Target, the ribonuclease P protein component from Micromonosporaceae: MLAAGQRLRRREDFAATIRNGRRAGRGALVVHYMQSVEARTEPAPRAGFVVSKAVGNAVVRNVVKRRLRHLVRPRLADLPAGSVLVVRALPDAASQRYDILESDLDQALAAVQRPRNRGGRR

Starting nanobody, numbered sequentially along its chain: EVQLVESGGGLVQPGGSLRLSCTASGMIDIILDMGWYRQAPGNQRELAATIYDGAPPSYADSVKGRFTISRDKNTVYLQMNSLKPEDTAVYYCHLEELTAADESEDYWGQGTQVTVSS

Backbone model:
């Protein structure tokens, strides 16, 4: 479970992170990551979750969302101050084993924190 | 209020090619993914191909190597090569948009018929 101060709540924060953040897909997950301009006033890392409608009905999507919150919670402390994370679950997430989701999350988190050295457009 | 307009369907012989296109219009802010689903008579709608923001495209096993999805802003394309009779279906454009904090909405086109017949 994420504490209230660790949850991303506003649509504009989700939208800004998805639009402007770094992104990486691994398996059934896509991770979006950015440093918030509000870091000076909200320094603690925050996370939000978007589960695709194609994952299943509301019950199935809530199960997936709870699993992702549990996986992300211990990893938030390792992020720099002002970090904002949005984790998206793709259709296959509903049928995926927990340990595979964990590995996908760790790989995606590592990818979004690496400097991208391609010299040009993202 | 998002609208998806498909084009490019038709009748083609086995081994032929078609290119589908779909343009999204209306008030669109954050597109999470765009893609193509298909539904043959008597079957459930199934994913054919989808392109995600931040991940490689995903393809159904039955179309891998023959279909290629691409996207340019609000337009998604499906290049279909080496068509087989089992590819005969109505192809639906799909778009998922962020609508609230952690909520999204699906949008579907009206469908375009693809018929592969000798």
């Amino acid at each position: 479970m994420l504490a209230a101060g660790q949850r991303l709540r506003r649509r504009e924060d989700f939208a800004a992170t998805i639009r402007n953040g770094r992104r990486a897909g691994r398996g059934a997950l896509v991770v979006h990551y950015m440093q918030s301009v509000e870091a000076r006033t909200e320094p603690a890392p925050r996370a939000g979750f978007v589960v695709s409608k194609a994952v299943g009905n509301a019950v199935v999507r809530n199960v997936v969302k709870r699993r992702l919150r549990h996986l992300v919670r211990p990893r938030l402390a390792d992020l720099p101050a002002g970090s904002v994370l949005v984790v998206r679950a793709l259709p296959d997430a509903a049928s995926q084993r927990y340990d595979i989701l964990e590995s996908d999350l760790d790989q995606a988190l590592a990818a979004v924190q690496r400097p991208r050295n391609r010299g040009g457009r993202r | 209020e998002v609208q998806l307009v498909e084009s490019g369907g038709g009748l083609v012989q086995p081994g032929g090619s078609l290119r589908l296109s779909c343009t999204a219009s209306g008030m669109i802010d954050i597109i999470l993914d765009m893609g193509w689903y298909r539904q043959a008579p008597g079957n459930q709608r199934e994913l054919a191909a989808t392109i995600y923001d931040g991940a490689p495209p995903s393809y159904a096993d039955s179309v891998k190597g023959r279909f290629t999805i691409s996207r340019d802003k609000n337009t998604v394309y499906l290049q279909m090569n080496s068509l087989k009779p089992e590819d005969t279906a109505v192809y639906y454009c799909h778009l998922e948009e962020l609508t609230a904090a952690d909520e999204s909405e699906d949008y579907w086109g009206q469908g375009t018929q693809v018929t592969v017949s000798s």

All structures and effects on binding described here came from prediction, not laboratory measurement.

## Trial 1: Ile30Asn and Ala100Gly

The binder's Ile30, in CDR1, rested against the target's Ala15, Ile18 and Arg19, while Ala100 in CDR3 only grazed Arg11. Together, the changes were expected to reduce affinity sharply. No reliable complex emerged, perhaps because polar asparagine suited this helical surface less well than hydrophobic isoleucine.

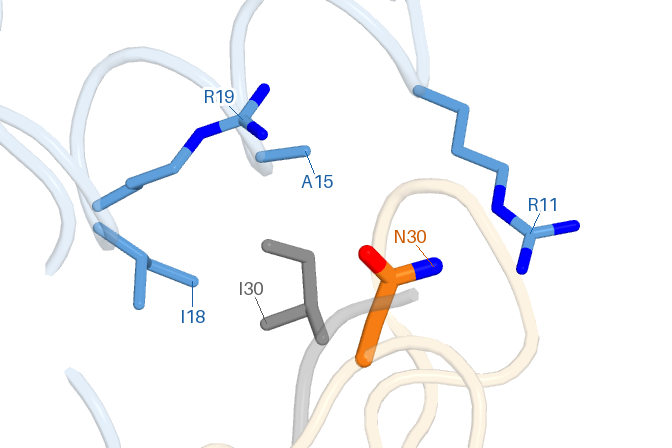
Ile30Asn near Ala15, Ile18 and Arg19, with the old side chain gray, the new one orange and target residues blue. These views use one predicted model apiece and draw its polar contacts as dashes; the description keeps to bonds found in a majority of the models.

## Trial 2: Tyr52Trp and Leu98Met

Tyr52 in CDR2 lay against the target's Leu90 and Pro91. Leu98 in CDR3 covered the target's Phe14 and Ala15, its backbone hydrogen-bonding to Arg11. The modelled interaction became much weaker, with no trustworthy pose. Both replacements were hydrophobic, so shape may have mattered at either site.

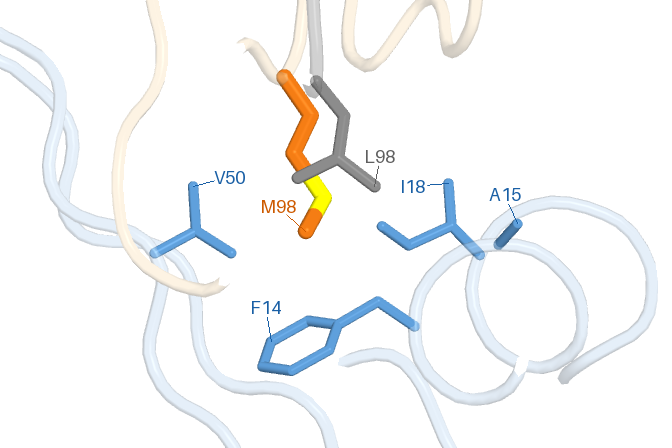
Leu98Met beside the target's Phe14, Ala15, Ile18 and Val50.

## Trial 3: Leu98Asn

Only Leu98, the partner of the target's Phe14 and Ala15, changed here. The variant came out far behind in the prediction and could not be placed confidently. A small amide was probably a poor cover for that nonpolar patch.

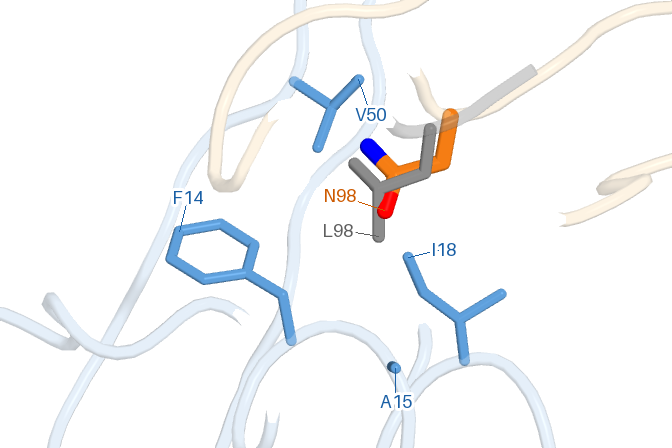
Leu98Asn with the target's Phe14, Ala15, Ile18 and Val50.

## Trial 4: Asp53Gln and Leu98Glu

Asp53 in CDR2 formed a salt bridge with the target's Arg23 and hydrogen-bonded through its backbone to Arg88; Leu98 sat on Phe14 and Ala15. A large reduction in affinity was expected. The pose was uncertain, though placing a charge on the nonpolar patch was a plausible cost.

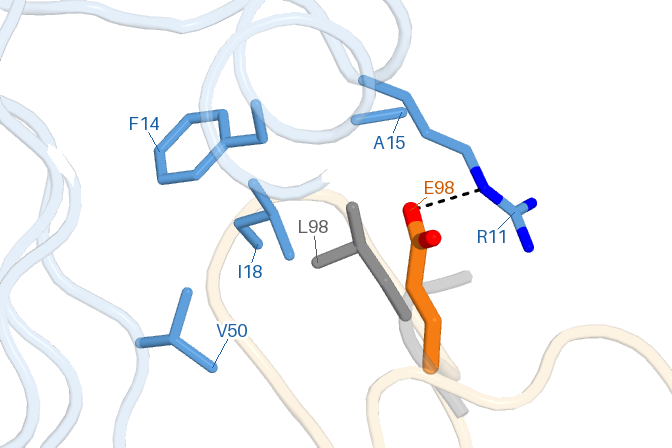
Leu98Glu near the target's Arg11, Phe14 and Ala15.

## Trial 5: Asp33Thr and Ala100Gly

Asp33 in CDR1 made a salt bridge to the target's Arg88, and Ala100 brushed Arg11. The prediction came out about level, so the starting design remained the running best. Thr33 hydrogen-bonded to Arg88 and Gly100 still brushed Arg11, although Glu96 and Asp106 lost contacts with the target's Lys53. Tolerance of Gly100 here pointed to Ile30Asn as the likelier problem in trial 1.

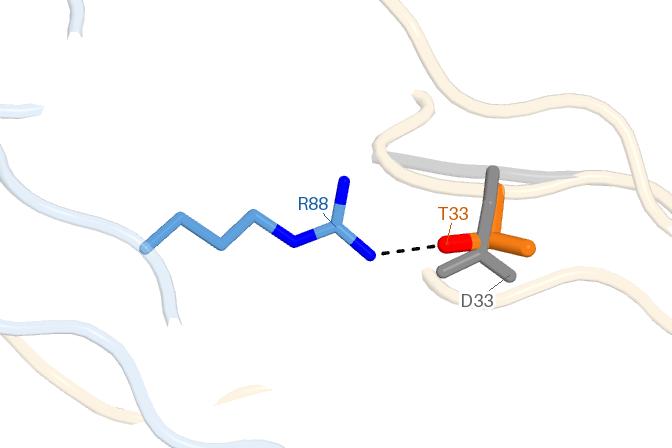
Asp33Thr beside the target's Arg88.

## Trial 6: Ala55His and Asp102Glu

Ala55 in CDR2 scarcely reached the target's Gly25 and Val30. Asp102 in CDR3 touched the target's Phe14 and paired with Lys65. The modelled interaction got stronger, and this became the running best.

His55 settled against Gly25, Val30 and Leu90 and hydrogen-bonded to the Gly27 backbone. Glu102 kept its partners, added a salt bridge to Arg69, and met Phe49, hydrogen-bonding to its backbone. Extra reach probably helped, but the credit could not be divided between the changes.

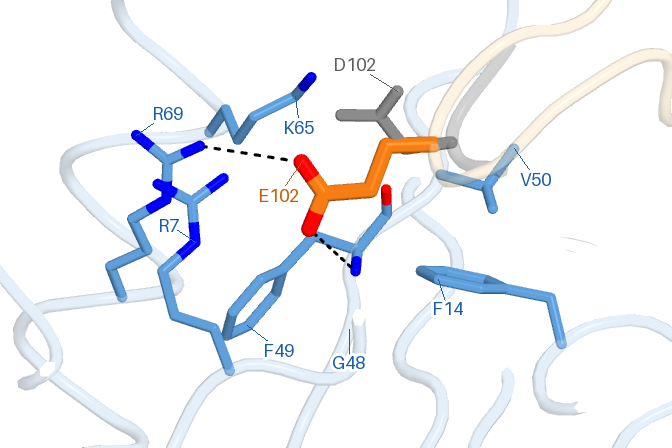
Asp102Glu among the target's Phe14, Phe49, Lys65 and Arg69.

## Trial 7: Ala101Pro

Ala101 in CDR3 leaned on the target's Phe14. Proline left expected affinity essentially unchanged and was not kept. It also touched the target's Arg9, Arg10 and Arg11, and Asp33 regained its Arg88 salt bridge, but Leu98 slipped off Ala15. Gains and losses may have cancelled.

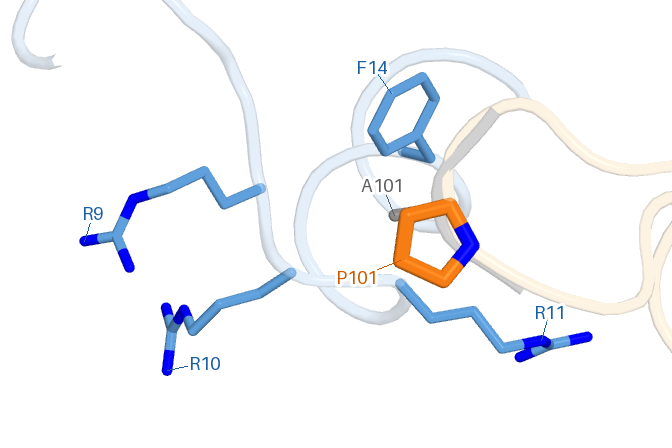
Ala101Pro with the target's Arg9, Arg10, Arg11 and Phe14.

## Trial 8: Leu32Gln and Asp53Glu

Leu32 in CDR1 lay against the target's Arg88, and Asp53 paired with Arg23; both backbones hydrogen-bonded to Arg88. This variant fell far behind in the prediction, without a dependable pose. Added polarity at 32 or length at 53 may have disturbed the fit around Arg88.

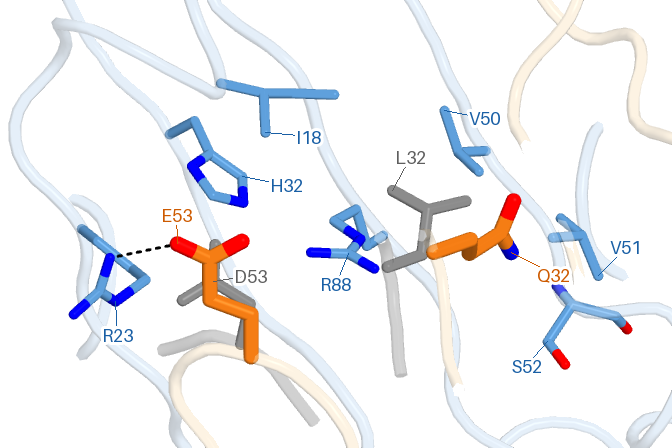
Leu32Gln and Asp53Glu near the target's Ile18, Arg23 and Arg88.

## Trial 9: Asp53Tyr and Glu102Leu

Asp53 had been paired with the target's Arg23, and Glu102 with Lys65 and Arg69. Replacing both made the modelled interaction far weaker. The binder shifted, bringing Tyr53 onto the target's Arg19 and Leu102 onto Arg11 and Phe14, while Asp29 and Ile30 lost Arg19. Neither replacement could form salt bridges, and tyrosine may have been too bulky.

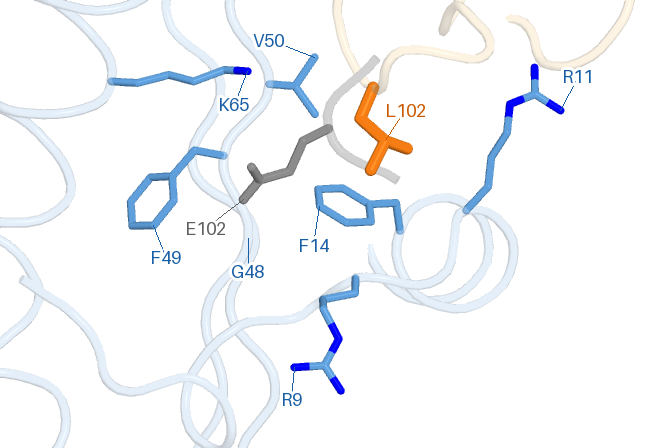
Glu102Leu near the target's Arg11, Phe14, Phe49 and Lys65.

## Trial 10: His55Trp

His55 fitted against the target's Gly25, Val30 and Leu90 and bonded to the Gly27 backbone. Tryptophan was expected to reduce affinity greatly. In a shifted pose, it lay on the target's Asn20, Gly21, Arg22 and Arg116, and Tyr52 lost Pro91. The larger ring probably could not fit histidine's site.

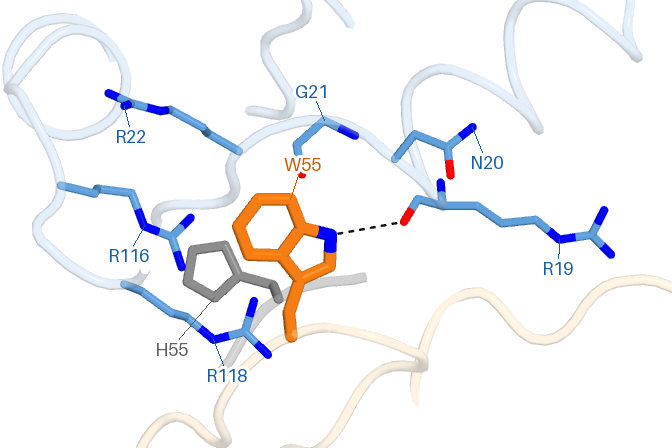
His55Trp near the target's Asn20, Gly21, Arg22 and Arg116, with the old binder laid onto the new pose.

## Trial 11: His55Pro

The same histidine, on the target's Gly25, Val30 and Leu90, became proline. The modelled interaction weakened. The binder moved again, Pro55 met the target's Arg23, and Leu32 lost its hydrogen bond to Arg88. Proline lacks histidine's reach and hydrogen-bond donor, suggesting that histidine had helped fix the pose.

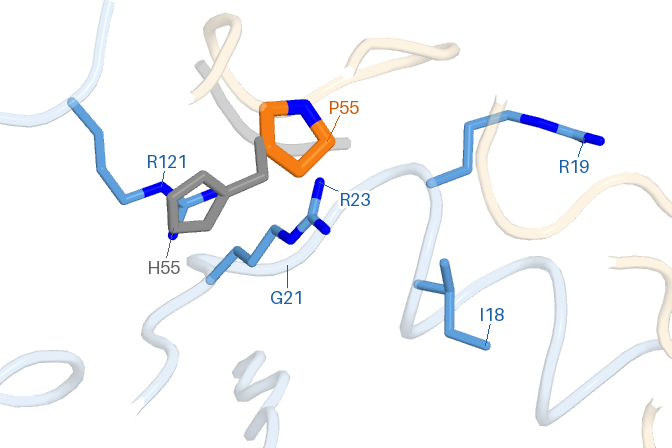
His55Pro near the target's Arg19, Gly21 and Arg23, with the old binder laid onto the new pose.

## Trial 12: Tyr52Ser and Leu98Glu

Tyr52 covered the target's Leu90 and Pro91, and Leu98 covered Phe14 and Ala15. The pair came out far behind in the prediction. The new serine only skimmed the target's Arg88 and Leu90, while Glu98 formed a salt bridge with Arg11. That apparently could not repay the nonpolar packing lost at both sites.

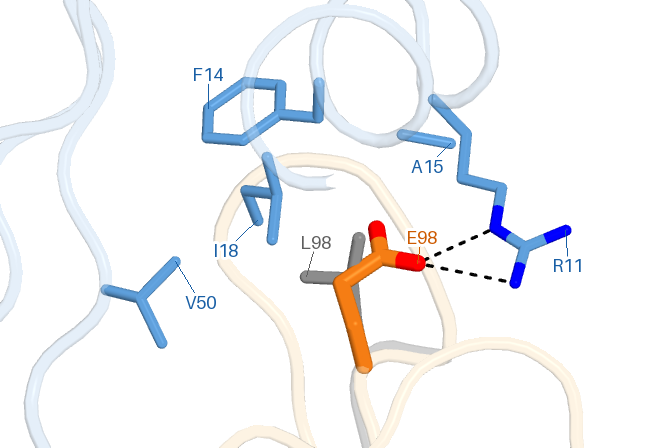
Leu98Glu with the target's Arg11, Phe14 and Ala15.

## Trial 13: Asp29Glu and Tyr52Ile

Asp29 in CDR1 bridged the target's Arg11 and Arg19, and Tyr52 spanned Leu90 and Pro91. Expected affinity dropped steeply. Glu29 held only Arg11, and Ile52 only Leu90. Keeping charge and hydrophobicity seemed insufficient when the geometry changed.

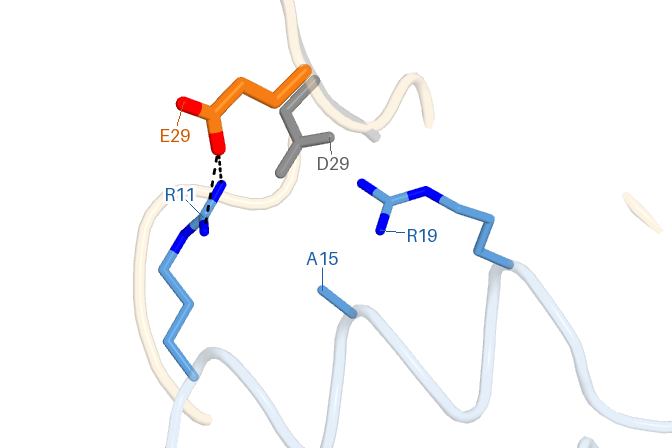
Asp29Glu beside the target's Arg11, Ala15 and Arg19.

## Trial 14: Tyr52Phe and Asp106Pro

Tyr52 rested on the target's Leu90 and Pro91, and Asp106 in CDR3 on Lys53. The modelled interaction got much weaker. Phe52 instead met the target's Arg23, Pro106 hardly touched Ser52, Lys53 and Ala54, and Asp53 lost its bond to Arg88. Despite new CDR3 contacts, either the missing hydroxyl or proline's rigidity may have unsettled the fit.

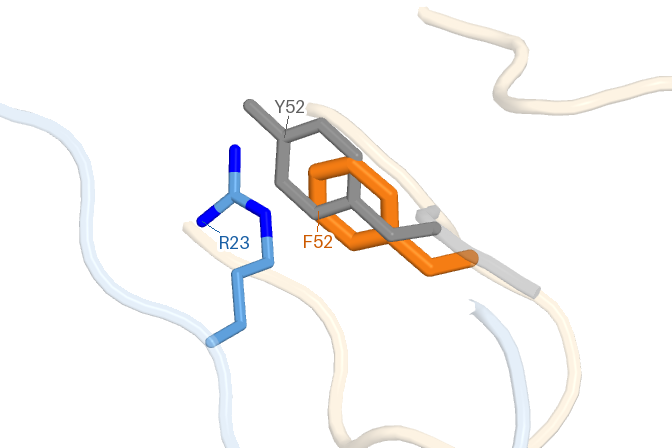
Tyr52Phe near the target's Arg23, with the old binder laid onto the new pose.

## Trial 15: Ser58Lys and Asp106Glu

Ser58 in CDR2 had no lasting target contact, while Asp106 lay against the target's Lys53. These changes were expected to enhance affinity and joined the running best. Lys58 reached the target's Asp92 in a salt bridge and hydrogen-bonded to the Gly27 backbone. Glu106 stayed on Lys53, to which the Ser104 backbone bonded again. The new charge pair was a plausible cause, though neither change was tested alone.

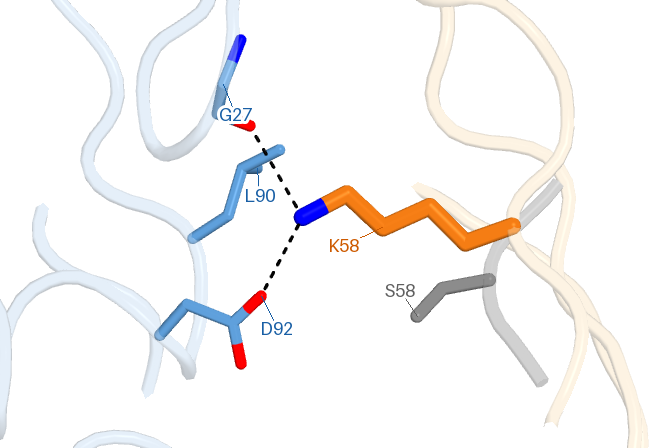
Ser58Lys with the target's Gly27, Leu90 and Asp92.

## Trial 16: Leu32Gly and Gly54Tyr

Leu32 pressed against the target's Arg88, and Gly54 in CDR2 shared a backbone hydrogen bond with the target's Gly25. The prediction put this variant far behind and found no convincing pose. Glycine removed a packing side chain, while tyrosine may have crowded the close backbone approach.

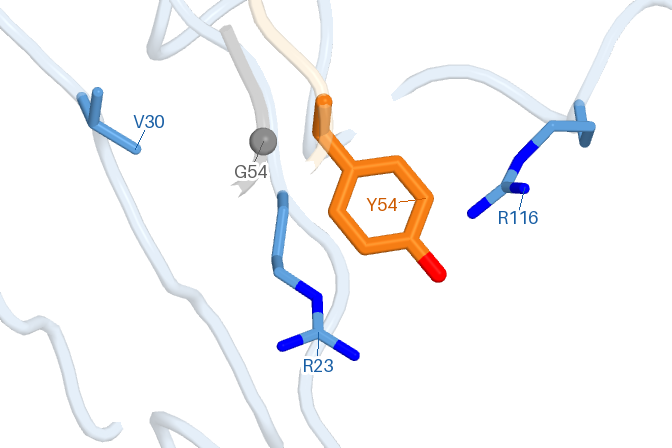
Gly54Tyr near the target's Arg23, Val30 and Arg116.

## Trial 17: Asp29Met and Leu32Asp

Asp29 paired with the target's Arg11 and Arg19, and Leu32 lay along Arg88. A much weaker interaction was modelled, with no reliable placement. Methionine could not sustain salt bridges, and aspartate may have served less well than leucine against the arginine's nonpolar stem.

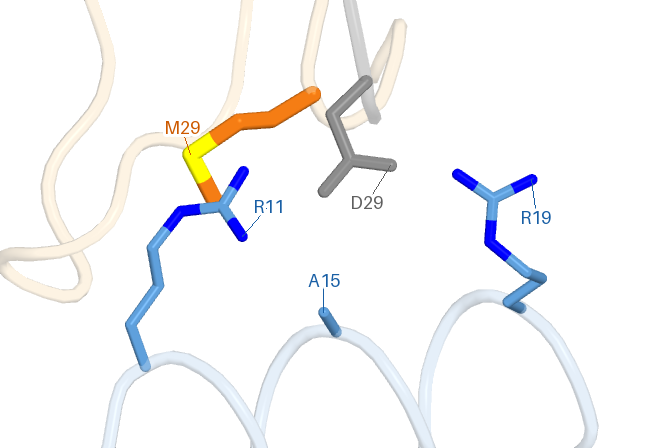
Asp29Met near the target's Arg11, Ala15 and Arg19, with the variant laid onto the earlier design's pose.

## Trial 18: Asp53Thr

Asp53 touched the target's Arg23, formed a salt bridge with it, and bonded through its backbone to Arg88. Threonine came out ahead in the prediction and became the running best. Thr53 kept only the backbone bond, so the contacts did not explain the gain. Compactness may have mattered more than charge, since the longer glutamine, glutamate and tyrosine all appeared in losing pairs.

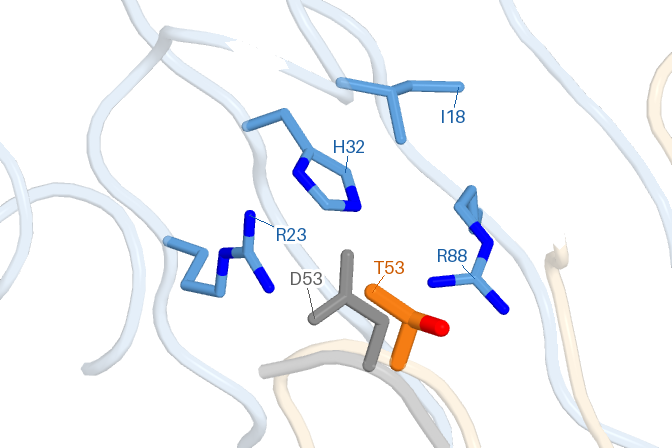
Asp53Thr among the target's Ile18, Arg23, His32 and Arg88.

## What the target wants

The overall best design carried Asp53Thr, Ala55His, Ser58Lys, Asp102Glu and Asp106Glu. It came out far ahead of the start in the prediction, with a confidently modelled interface.

Final sequence: EVQLVESGGGLVQPGGSLRLSCTASGMIDIILDMGWYRQAPGNQRELAATIYTGHPPKYADSVKGRFTISRDKNTVYLQMNSLKPEDTAVYYCHLEELTAAEESEEYWGQGTQVTVSS

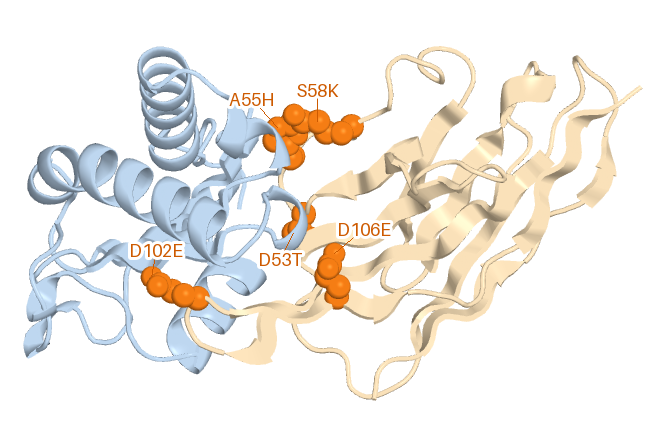
The final complex, with the target pale blue, the binder pale orange and side chains differing from the start as orange spheres.

The predictions favored hydrophobic cover for the target's helix: Leu98 on Phe14 and Ala15, and Ile30 on Ala15, Ile18 and Arg19. Around the target's strands, they favored Leu32 against Arg88, compact Thr53, Gly54 close to Gly25, and His55 against Gly25, Val30 and Leu90. Tyr52 on the target's Leu90 and Pro91 also seemed important, though it was never changed alone.

Charges were favored where they reached particular target partners: Asp29 to Arg11 and Arg19, Glu102 to Lys65 and Arg69, and Lys58 to Asp92. Glu96, Ser104 and Glu106 completed the interface around the target's Ser52 and Lys53.

The predictions argued against asparagine at 98 and tryptophan or proline at 55. Less directly, through paired changes, they disfavored polar residues at 30 and 32, bulk at 53 and 54, and replacing Asp29 or Tyr52. Even on this arginine-rich surface, they did not favor trading hydrophobic packing for extra acidic side chains.